# Side-chain swaps in a minibinder against a methyl-accepting transducer domain-containing protein

The target was a methyl-accepting transducer domain-containing protein from Alphaproteobacteria.

Target sequence: MSATSTAIQNTQSVITDLEADLNLIRDVARRIDQIAGQTNLLALNATIEAARAGDAGRGFAVVAGEVKTLSGNTKEATDQIAKVIATVEKRVETLKRTLMDADRADHAFTAAE

Starting minibinder sequence: MSEENKEKILKQLEKYEEVQDRIMELVKKFYEEYPPPDEKLKEIGDKFLEQAKKLKDDAKELIEIVKKS

Predicted structure:
């Protein structure tokens, strides 16, 4: 096996591991976004229930407002994380194409493919 | 992944761990100062605590995955 063929195989393995890591990151980020969305809806309901409780609920309305704000910040950040992941995924696809071309050229050189 | 992209993601995740701690602190402080007057408000406050804990745990998981990648 040539040094070039070994380097191609090693790089393919690294790409595969990176793709698996990106998939795991994406899945966890989606879970965070989903729960943050659920928390935002819960904060809206909390505001309604606090109003129904009158003076006794006034402090809870403040908590609900803060939770709603903090949940919105979570959504914004998960969106930013998703953008970084998408950018890296595009670079990985470009690298996979380049590596496929190099592997094809290597096989054509050593044996008619 | 580039170290620059890793550090960007990690900084965001660490800030969001702090956000979940803040939510838990707000609800616990409210319970100490203003015990909920009915079951509905208590149920909602308990759900805030539960969801903040899940978000913090998910953020910790994502931090470990990013550090490994």
């Amino acid at each position: 096996m040539s040094a070039t063929s070994t380097a191609i195989q090693n790089t393919q393995s690294v790409i595969t591991d990176l793709e698996a890591d990106l998939n795991l990151i994406r899945d966890v980020a989606r879970r965070i976004d989903q729960i943050a969305g659920q928390t935002n809806l819960l904060a809206l309901n909390a505001t309604i229930e606090a109003a129904r409780a009158g003076d006794a609920g006034r402090g809870f309305a403040v908590v609900a407002g803060e939770v709603k704000t903090l949940s919105g910040n979570t959504k914004e950040a998960t969106d930013q994380i998703a953008k970084v992941i998408a950018t890296v995924e595009k670079r990985v696809e470009t690298l996979k194409r380049t590596l496929m071309d190099a592997d094809r050229a290597d096989h054509a050189f050593t044996a008619a493919e | 992944m580039s170290e620059e992209n890793k550090e960007k993601i990690l900084k965001q995740l660490e800030k969001y761990e702090e956000v979940q701690d803040r939510i838990m602190e707000l609800v616990k402080k409210f319970y100490e100062e203003y015990p909920p007057p009915d079951e509905k408000l208590k149920e909602i406050g308990d759900k805030f605590l539960e969801q903040a804990k899940k978000l913090k745990d998910d953020a910790k998981e994502l931090i470990e995955i990013v550090k490994k990648s």

All structures and binding outcomes described here were predicted by a model, and none was measured.

## Round 1: Q20L

The swap Q20L replaced a glutamine in the binder's first helix that only grazed target T74. In silico, it lowered affinity for the target sharply, and the starting design remained the parent sequence. The model could not place the variant reliably. A polar group may be needed beside the threonine hydroxyl, although so slight a contact hardly explained so large a loss.

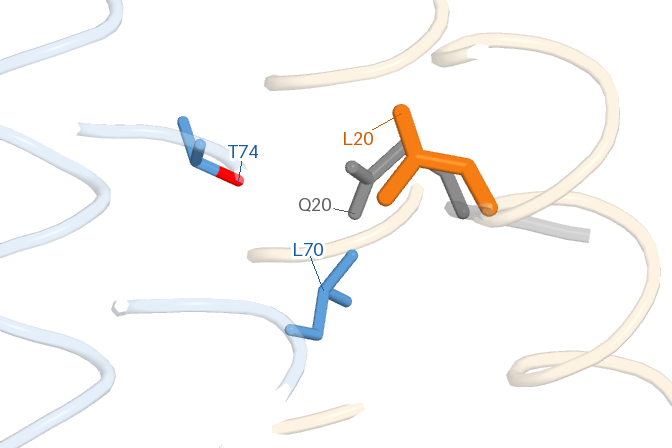
Q20L, with the old side chain in gray, the new one in orange, and target L70 and T74 in blue. Here and below, any dashes link polar atoms that lie close in one sampled model; the text goes by what most predictions agree on, which may be fewer bonds.

## Round 2: V27P

V27P altered a first-helix valine that lay just within reach of target V63. The predicted effect on binding was negative, and the swap was dropped. No dependable complex emerged. Proline lacks the backbone amide hydrogen that a helix uses for hydrogen bonding, so it probably distorted this stretch of the binder.

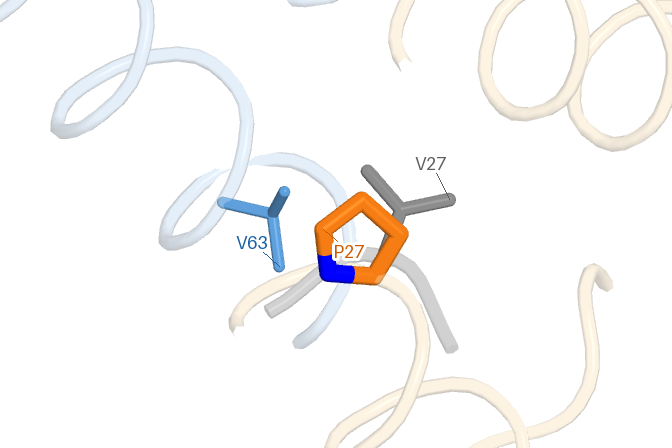
V27P beside target V63.

## Round 3: A59M

In the binder's second helix, A59M lengthened an alanine that made marginal contact with target I32. According to the model, the swap likely diminished binding greatly, and alanine was retained. The variant's position on the target was uncertain, but there may have been too little room here for a long side chain.

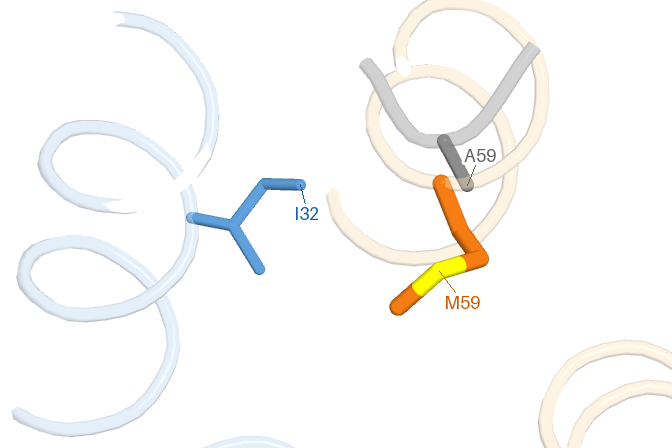
A59M beside target I32.

## Round 4: L26V and F30M

L26V and F30M were made together in the first helix, where binder L26 had rested against target E66 and binder F30 against target G59, F60 and V63. The modelled interaction with the target was essentially unaffected, and the parent sequence stood. The valine met target V63 instead of E66, while the methionine kept target F60 and V63 but lost G59. Both replacements were hydrophobic, which plausibly preserved enough coverage of this patch.

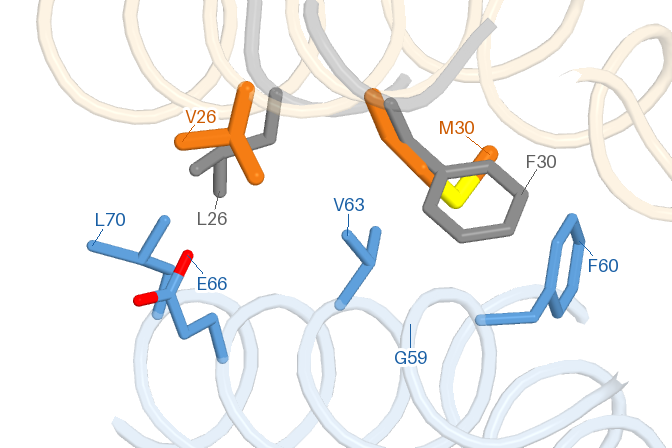
L26V and F30M with target G59, F60, V63, E66 and L70.

## Round 5: E61W

E61W removed a second-helix glutamate that formed a salt bridge with target R31. With this swap, recognition of the target was expected to continue much as before, and it was not adopted. The tryptophan lay against target V28, so new nonpolar contact may have offset the lost charge pair, or that pair may have contributed little.

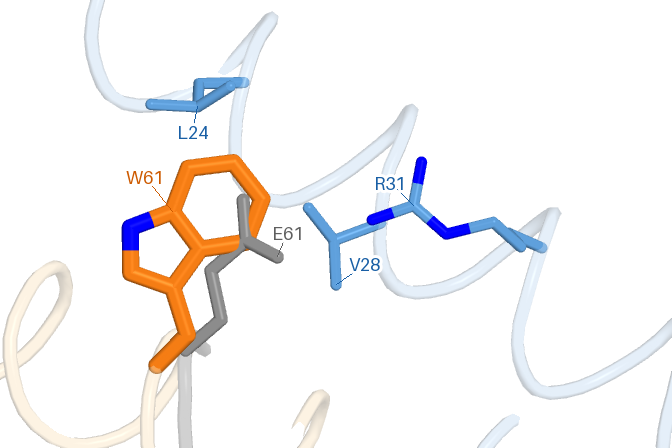
E61W with target L24, V28 and R31.

## Round 6: F48G

F48G removed the side chain of a second-helix phenylalanine that nestled among target T39, L42, A43, A46, F60 and V67. The computed effect on binding was severely detrimental, and phenylalanine stayed. The model found no convincing bound arrangement. Glycine presumably left a largely hydrophobic pocket empty, and its flexibility may also have loosened the helix.

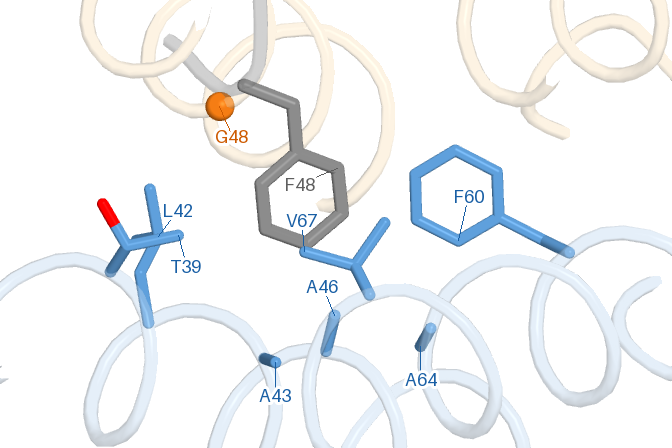
F48G amid target T39, L42, A43, A46, F60, A64 and V67.

## Round 7: L41W and K54I

This round paired L41W with K54I in the second helix. Binder L41 had contacted target E49 and F60, whereas binder K54 only brushed target I35. In silico, the pair raised affinity substantially, and the variant became the parent sequence.

The tryptophan kept the leucine's partners, extended to target A50, A53 and G57, and formed a hydrogen bond to the backbone of target A56. The isoleucine still only brushed target I35. Elsewhere, binder I44 lost target E49, and binder F48 lost target A46. Small alanine and glycine residues leave space for a broad ring to lie close to the backbone, which suggested a reason for the gain, but neither swap was tested alone.

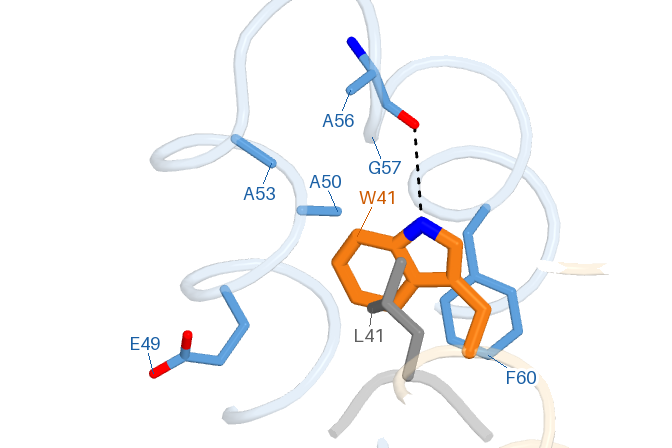
L41W with target E49, A50, A53, A56, G57 and F60.

## Round 8: D58S

D58S shortened a second-helix aspartate that lay against target R31 and I32 and formed a salt bridge with the arginine. The predicted effect on binding was negative, so aspartate was kept. Serine touched only target I32, and the salt bridge from binder E61 to target R31 also disappeared. The small side chain seemed to give up the arginine without offering any packing in exchange.

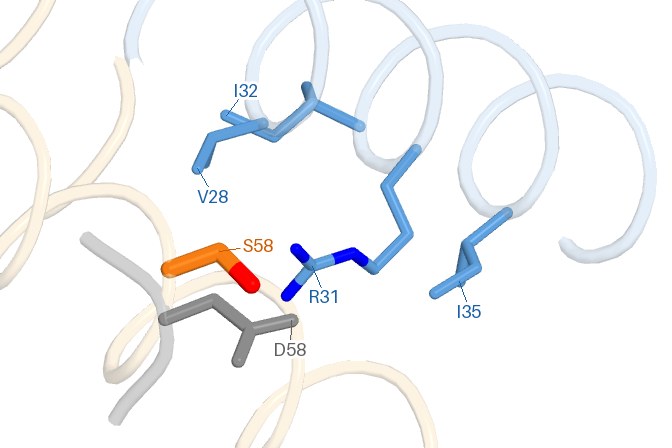
D58S with target V28, R31, I32 and I35.

## Round 9: I44V and L62W

I44V and L62W changed distant parts of the second helix. Binder I44 had touched target L42, A46 and F60, and binder L62 had touched target I25 and V28. The model indicated that the pair likely weakened binding a great deal, and both were discarded. No trustworthy structure was available to separate their effects. Tryptophan may have crowded the target helix, valine may have left a gap, or both.

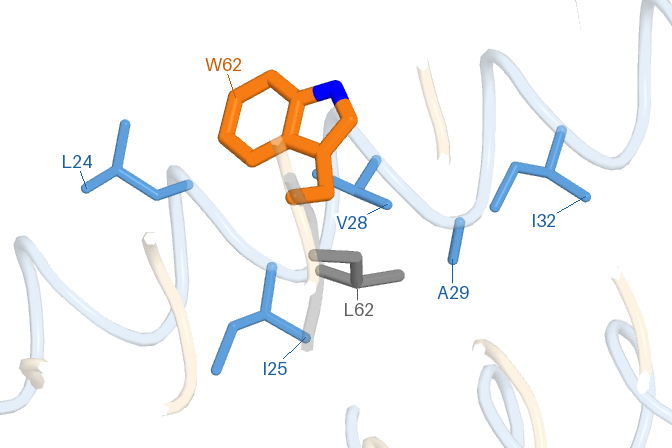
L62W with target L24, I25, V28, A29 and I32.

## Round 10: F30Q

F30Q put an amide in place of the first-helix ring that covered target G59, F60 and V63. The modelled interaction suffered badly, and the parent sequence was unchanged. Glutamine reached the same residues, while binder F48 lost target F60 and gained target T39. Since methionine had been tolerated here alongside L26V, the likely problem was the cost of burying a polar group against a nonpolar patch.

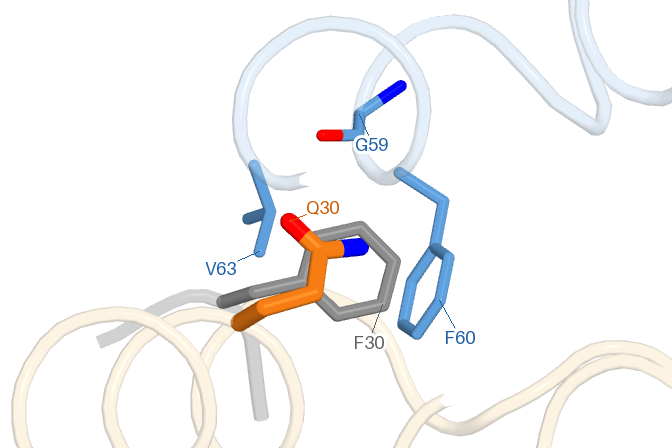
F30Q with target G59, F60 and V63.

## Round 11: L55I

L55I exchanged a second-helix leucine, seated against target I32 and I35, for its isomer. With this swap, recognition of the target was predicted to improve, and it entered the parent sequence. Isoleucine kept both partners and added target A36. In the first helix, binder Q12 and Y16 gained contact with target A77, and the tyrosine formed a hydrogen bond to target T78. Branching nearer the backbone may have fitted the site better and let both helices settle against the target.

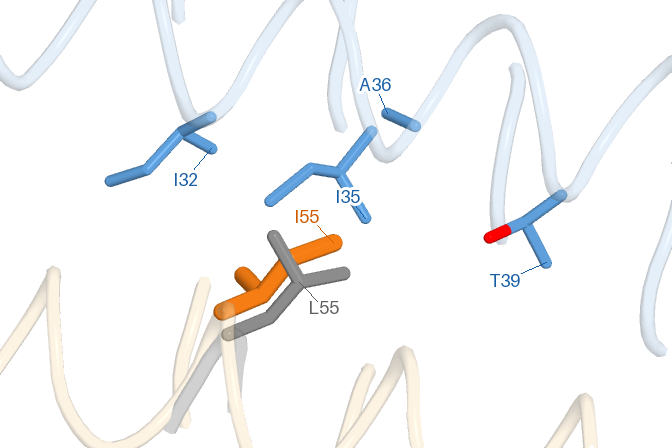
L55I with target I32, I35, A36 and T39.

## Round 12: L26F

L26F enlarged the first-helix leucine that leaned on target E66. The computed effect on binding was strongly detrimental, and leucine remained. The variant could not be positioned with any certainty. Given that the smaller valine had been tolerated in round 4, a rigid aromatic ring probably exceeded the available space.

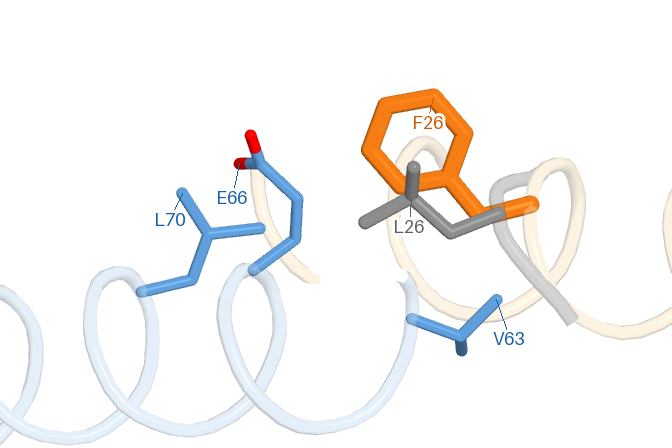
L26F with target V63, E66 and L70.

## Round 13: E61F

E61F again replaced the second-helix glutamate paired with target R31. In silico, affinity was not appreciably altered, and the swap was not carried forward. Phenylalanine contacted target L24 and V28, and binder I65 gained target D21. As with tryptophan, trading the salt bridge for nonpolar contact appeared to be a roughly even exchange.

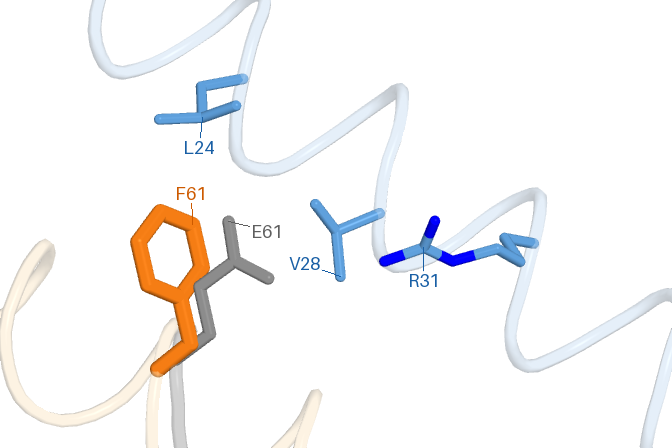
E61F with target L24, V28 and R31.

## Round 14: V19F and I23L

V19F and I23L altered successive turns of the first helix, where binder V19 had touched target L70 and binder I23 had touched target V67 and L70. Their predicted effect on binding was strongly negative, and neither was kept. The model gave no reliable picture of the complex. Added bulk at binder position 19 or altered branching at 23 could have upset the fit around target L70, and this round alone could not distinguish them.

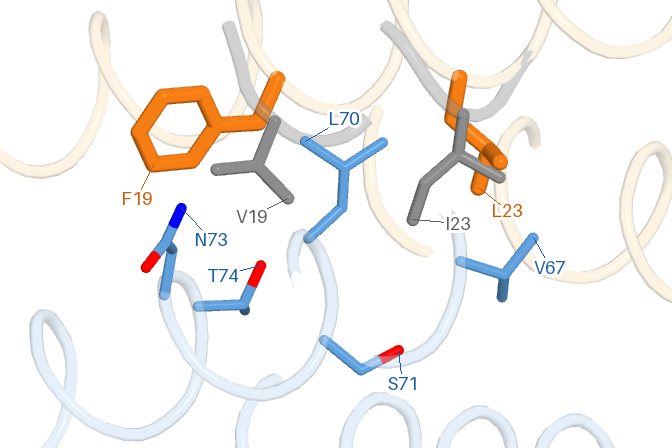
V19F and I23L with target V67, L70, S71, N73 and T74.

## Round 15: Y16L

Y16L replaced a first-helix tyrosine that contacted target I32, T74, A77, T78 and I81, with a hydrogen bond to T78. By the model's account, the swap likely enhanced binding, and it joined the parent sequence. Leucine retained only target I32, T74 and A77, while binder I55 gained target T74. The lost contacts did not explain an improvement, but the smaller side chain may have allowed closer packing nearby that outweighed the hydrogen bond.

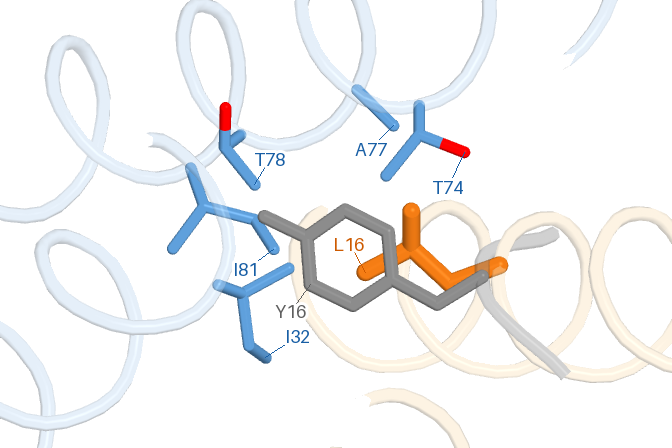
Y16L with target I32, T74, A77, T78 and I81.

## Round 16: W41Y and D58L

W41Y and D58L were combined in the second helix. Binder W41 had covered target E49, A50, A53, G57 and F60, while binder D58 had touched target V28 and I32 and formed a salt bridge with target R31. The modelled interaction was largely unaffected, and the parent sequence was retained.

Tyrosine contacted target A56, G57 and F60, and binder Y34 also reached target A56. Leucine lay against target V28, R31 and I32. Set beside the loss with serine, this suggested that the salt bridge at binder position 58 was dispensable if hydrophobic packing took its place.

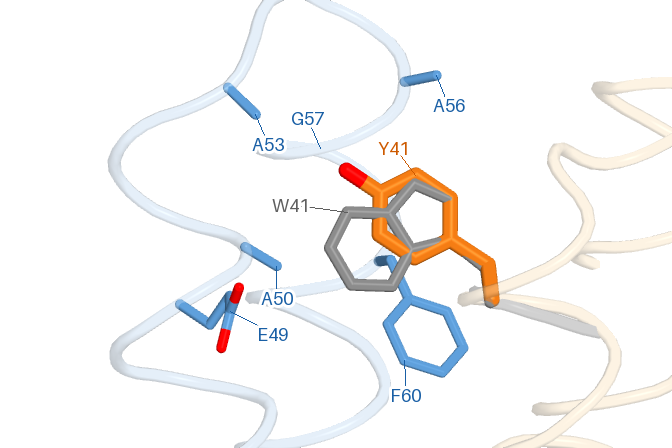
W41Y with target E49, A50, A53, A56, G57 and F60.

## Round 17: V19Y and W41Y

V19Y enlarged the first-helix valine beside target L70, while W41Y again replaced the tryptophan spanning target E49, A50, A53, G57 and F60. With both swaps, recognition was expected to continue essentially unaltered, and neither was adopted. Binder Y19 reached target L70, N73 and T74, and binder Y41 met target A56, G57 and F60. The accommodation of a ring at position 19 made I23L the likelier cause of the loss in round 14, although the ring and the parent sequence both differed.

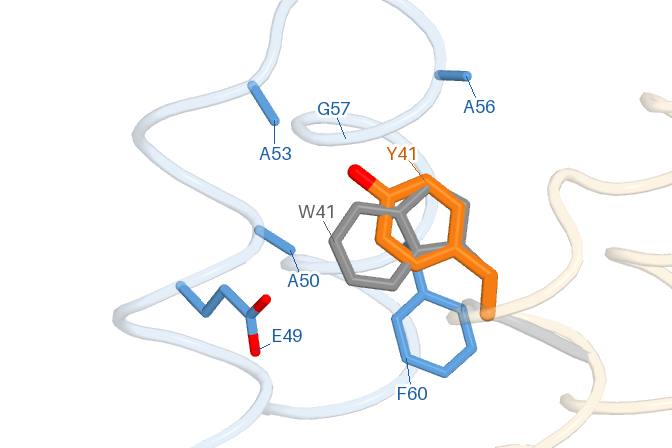
W41Y among target E49, A50, A53, A56, G57 and F60.

## Round 18: I23W

I23W introduced a bulky ring where the first-helix isoleucine had rested on target V67 and L70. The computed effect on binding was highly detrimental, and isoleucine stayed. Tryptophan kept those partners and added target T39 and S71, but binder R22 lost target L70 and binder I55 lost target A36. The ring may have acted as a wedge, making its own contacts at the expense of the surrounding fit.

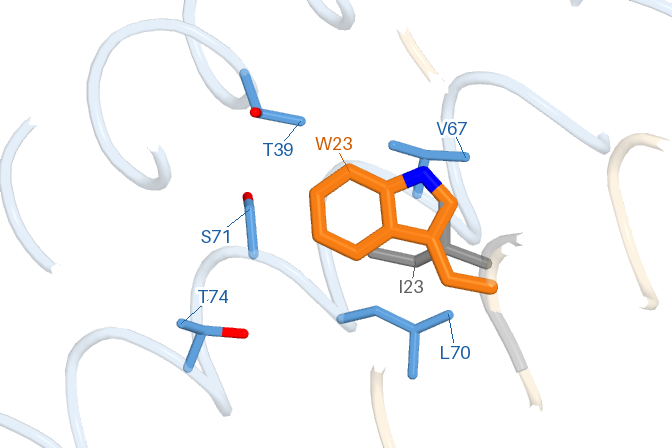
I23W with target T39, V67, L70, S71 and T74.

## Round 19: W41Y

W41Y was made alone, at the second-helix tryptophan that contacted target E49, A50, A53, G57 and F60. In silico, affinity stayed about the same, and tryptophan was kept. Tyrosine again lay against target A56, G57 and F60, and binder Y34 gained target A56. Either ring therefore seemed adequate, which also supported reading D58L and V19Y as roughly neutral in their own rounds.

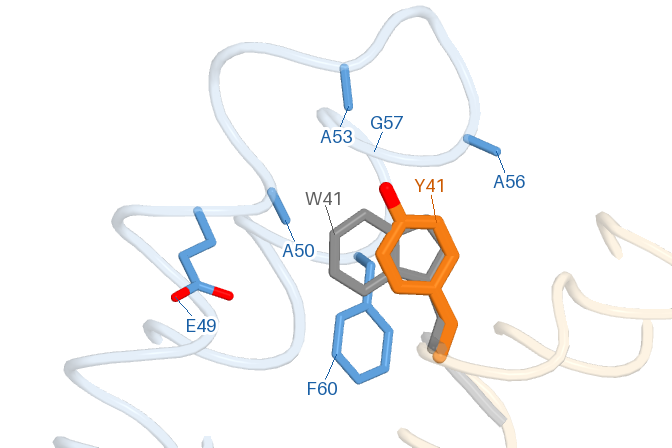
W41Y beside target E49, A50, A53, A56, G57 and F60.

## The design carrying Y16L, L41W, K54I and L55I

The parent sequence established in round 15 ranked highest in the series. It was predicted to bind far better than the starting design, and its interface was modelled with confidence.

Final minibinder sequence: MSEENKEKILKQLEKLEEVQDRIMELVKKFYEEYPPPDEKWKEIGDKFLEQAKIIKDDAKELIEIVKKS

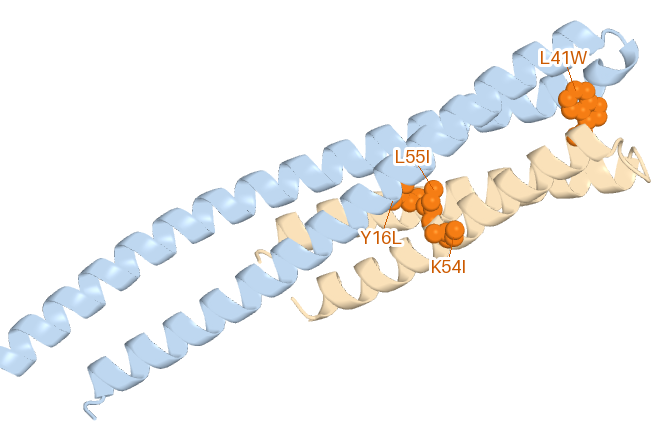
The whole final complex, with the target in pale blue, the binder in pale orange, and the side chains that differ from the start as orange spheres.

## What the predictions favored

The predictions favored a long, mostly hydrophobic face on both binder helices, with each side chain sized to its site. On the second helix, they favored a large nonpolar anchor, binder F48, against target T39, L42, A43 and V67. At binder position 41, tryptophan or tyrosine suited the surface around target G57 and F60, although the gain over leucine was seen only together with K54I. Isoleucine was preferred to leucine at binder position 55, facing target I32, I35 and A36. Binder position 58 appeared to need a side chain that engaged target R31, either by charge, as aspartate did, or by packing, as leucine did.

On the first helix, the model preferred leucine to tyrosine at position 16, near target I32, T74 and A77. It favored isoleucine at binder position 23, against target V67 and L70, and a modest aliphatic residue at binder position 26. Binder position 30 called for a hydrophobic residue, phenylalanine or methionine, over target F60 and V63. Binder positions 19 and 61 were more permissive, the former accepting tyrosine and the latter tryptophan or phenylalanine, without predicted gain.

The predictions disfavored added bulk at binder positions 23, 26 and 59, glutamine at 30, glycine at 48, serine at 58, proline at 27 and leucine in place of Q20, which formed a hydrogen bond to target T74 in the final complex. They also disfavored I44V with L62W and V19F with I23L, where the individual effects remained unresolved. Reaching more of the target was an unreliable guide, since I23W touched more and ranked far lower, while Y16L touched less and ranked higher.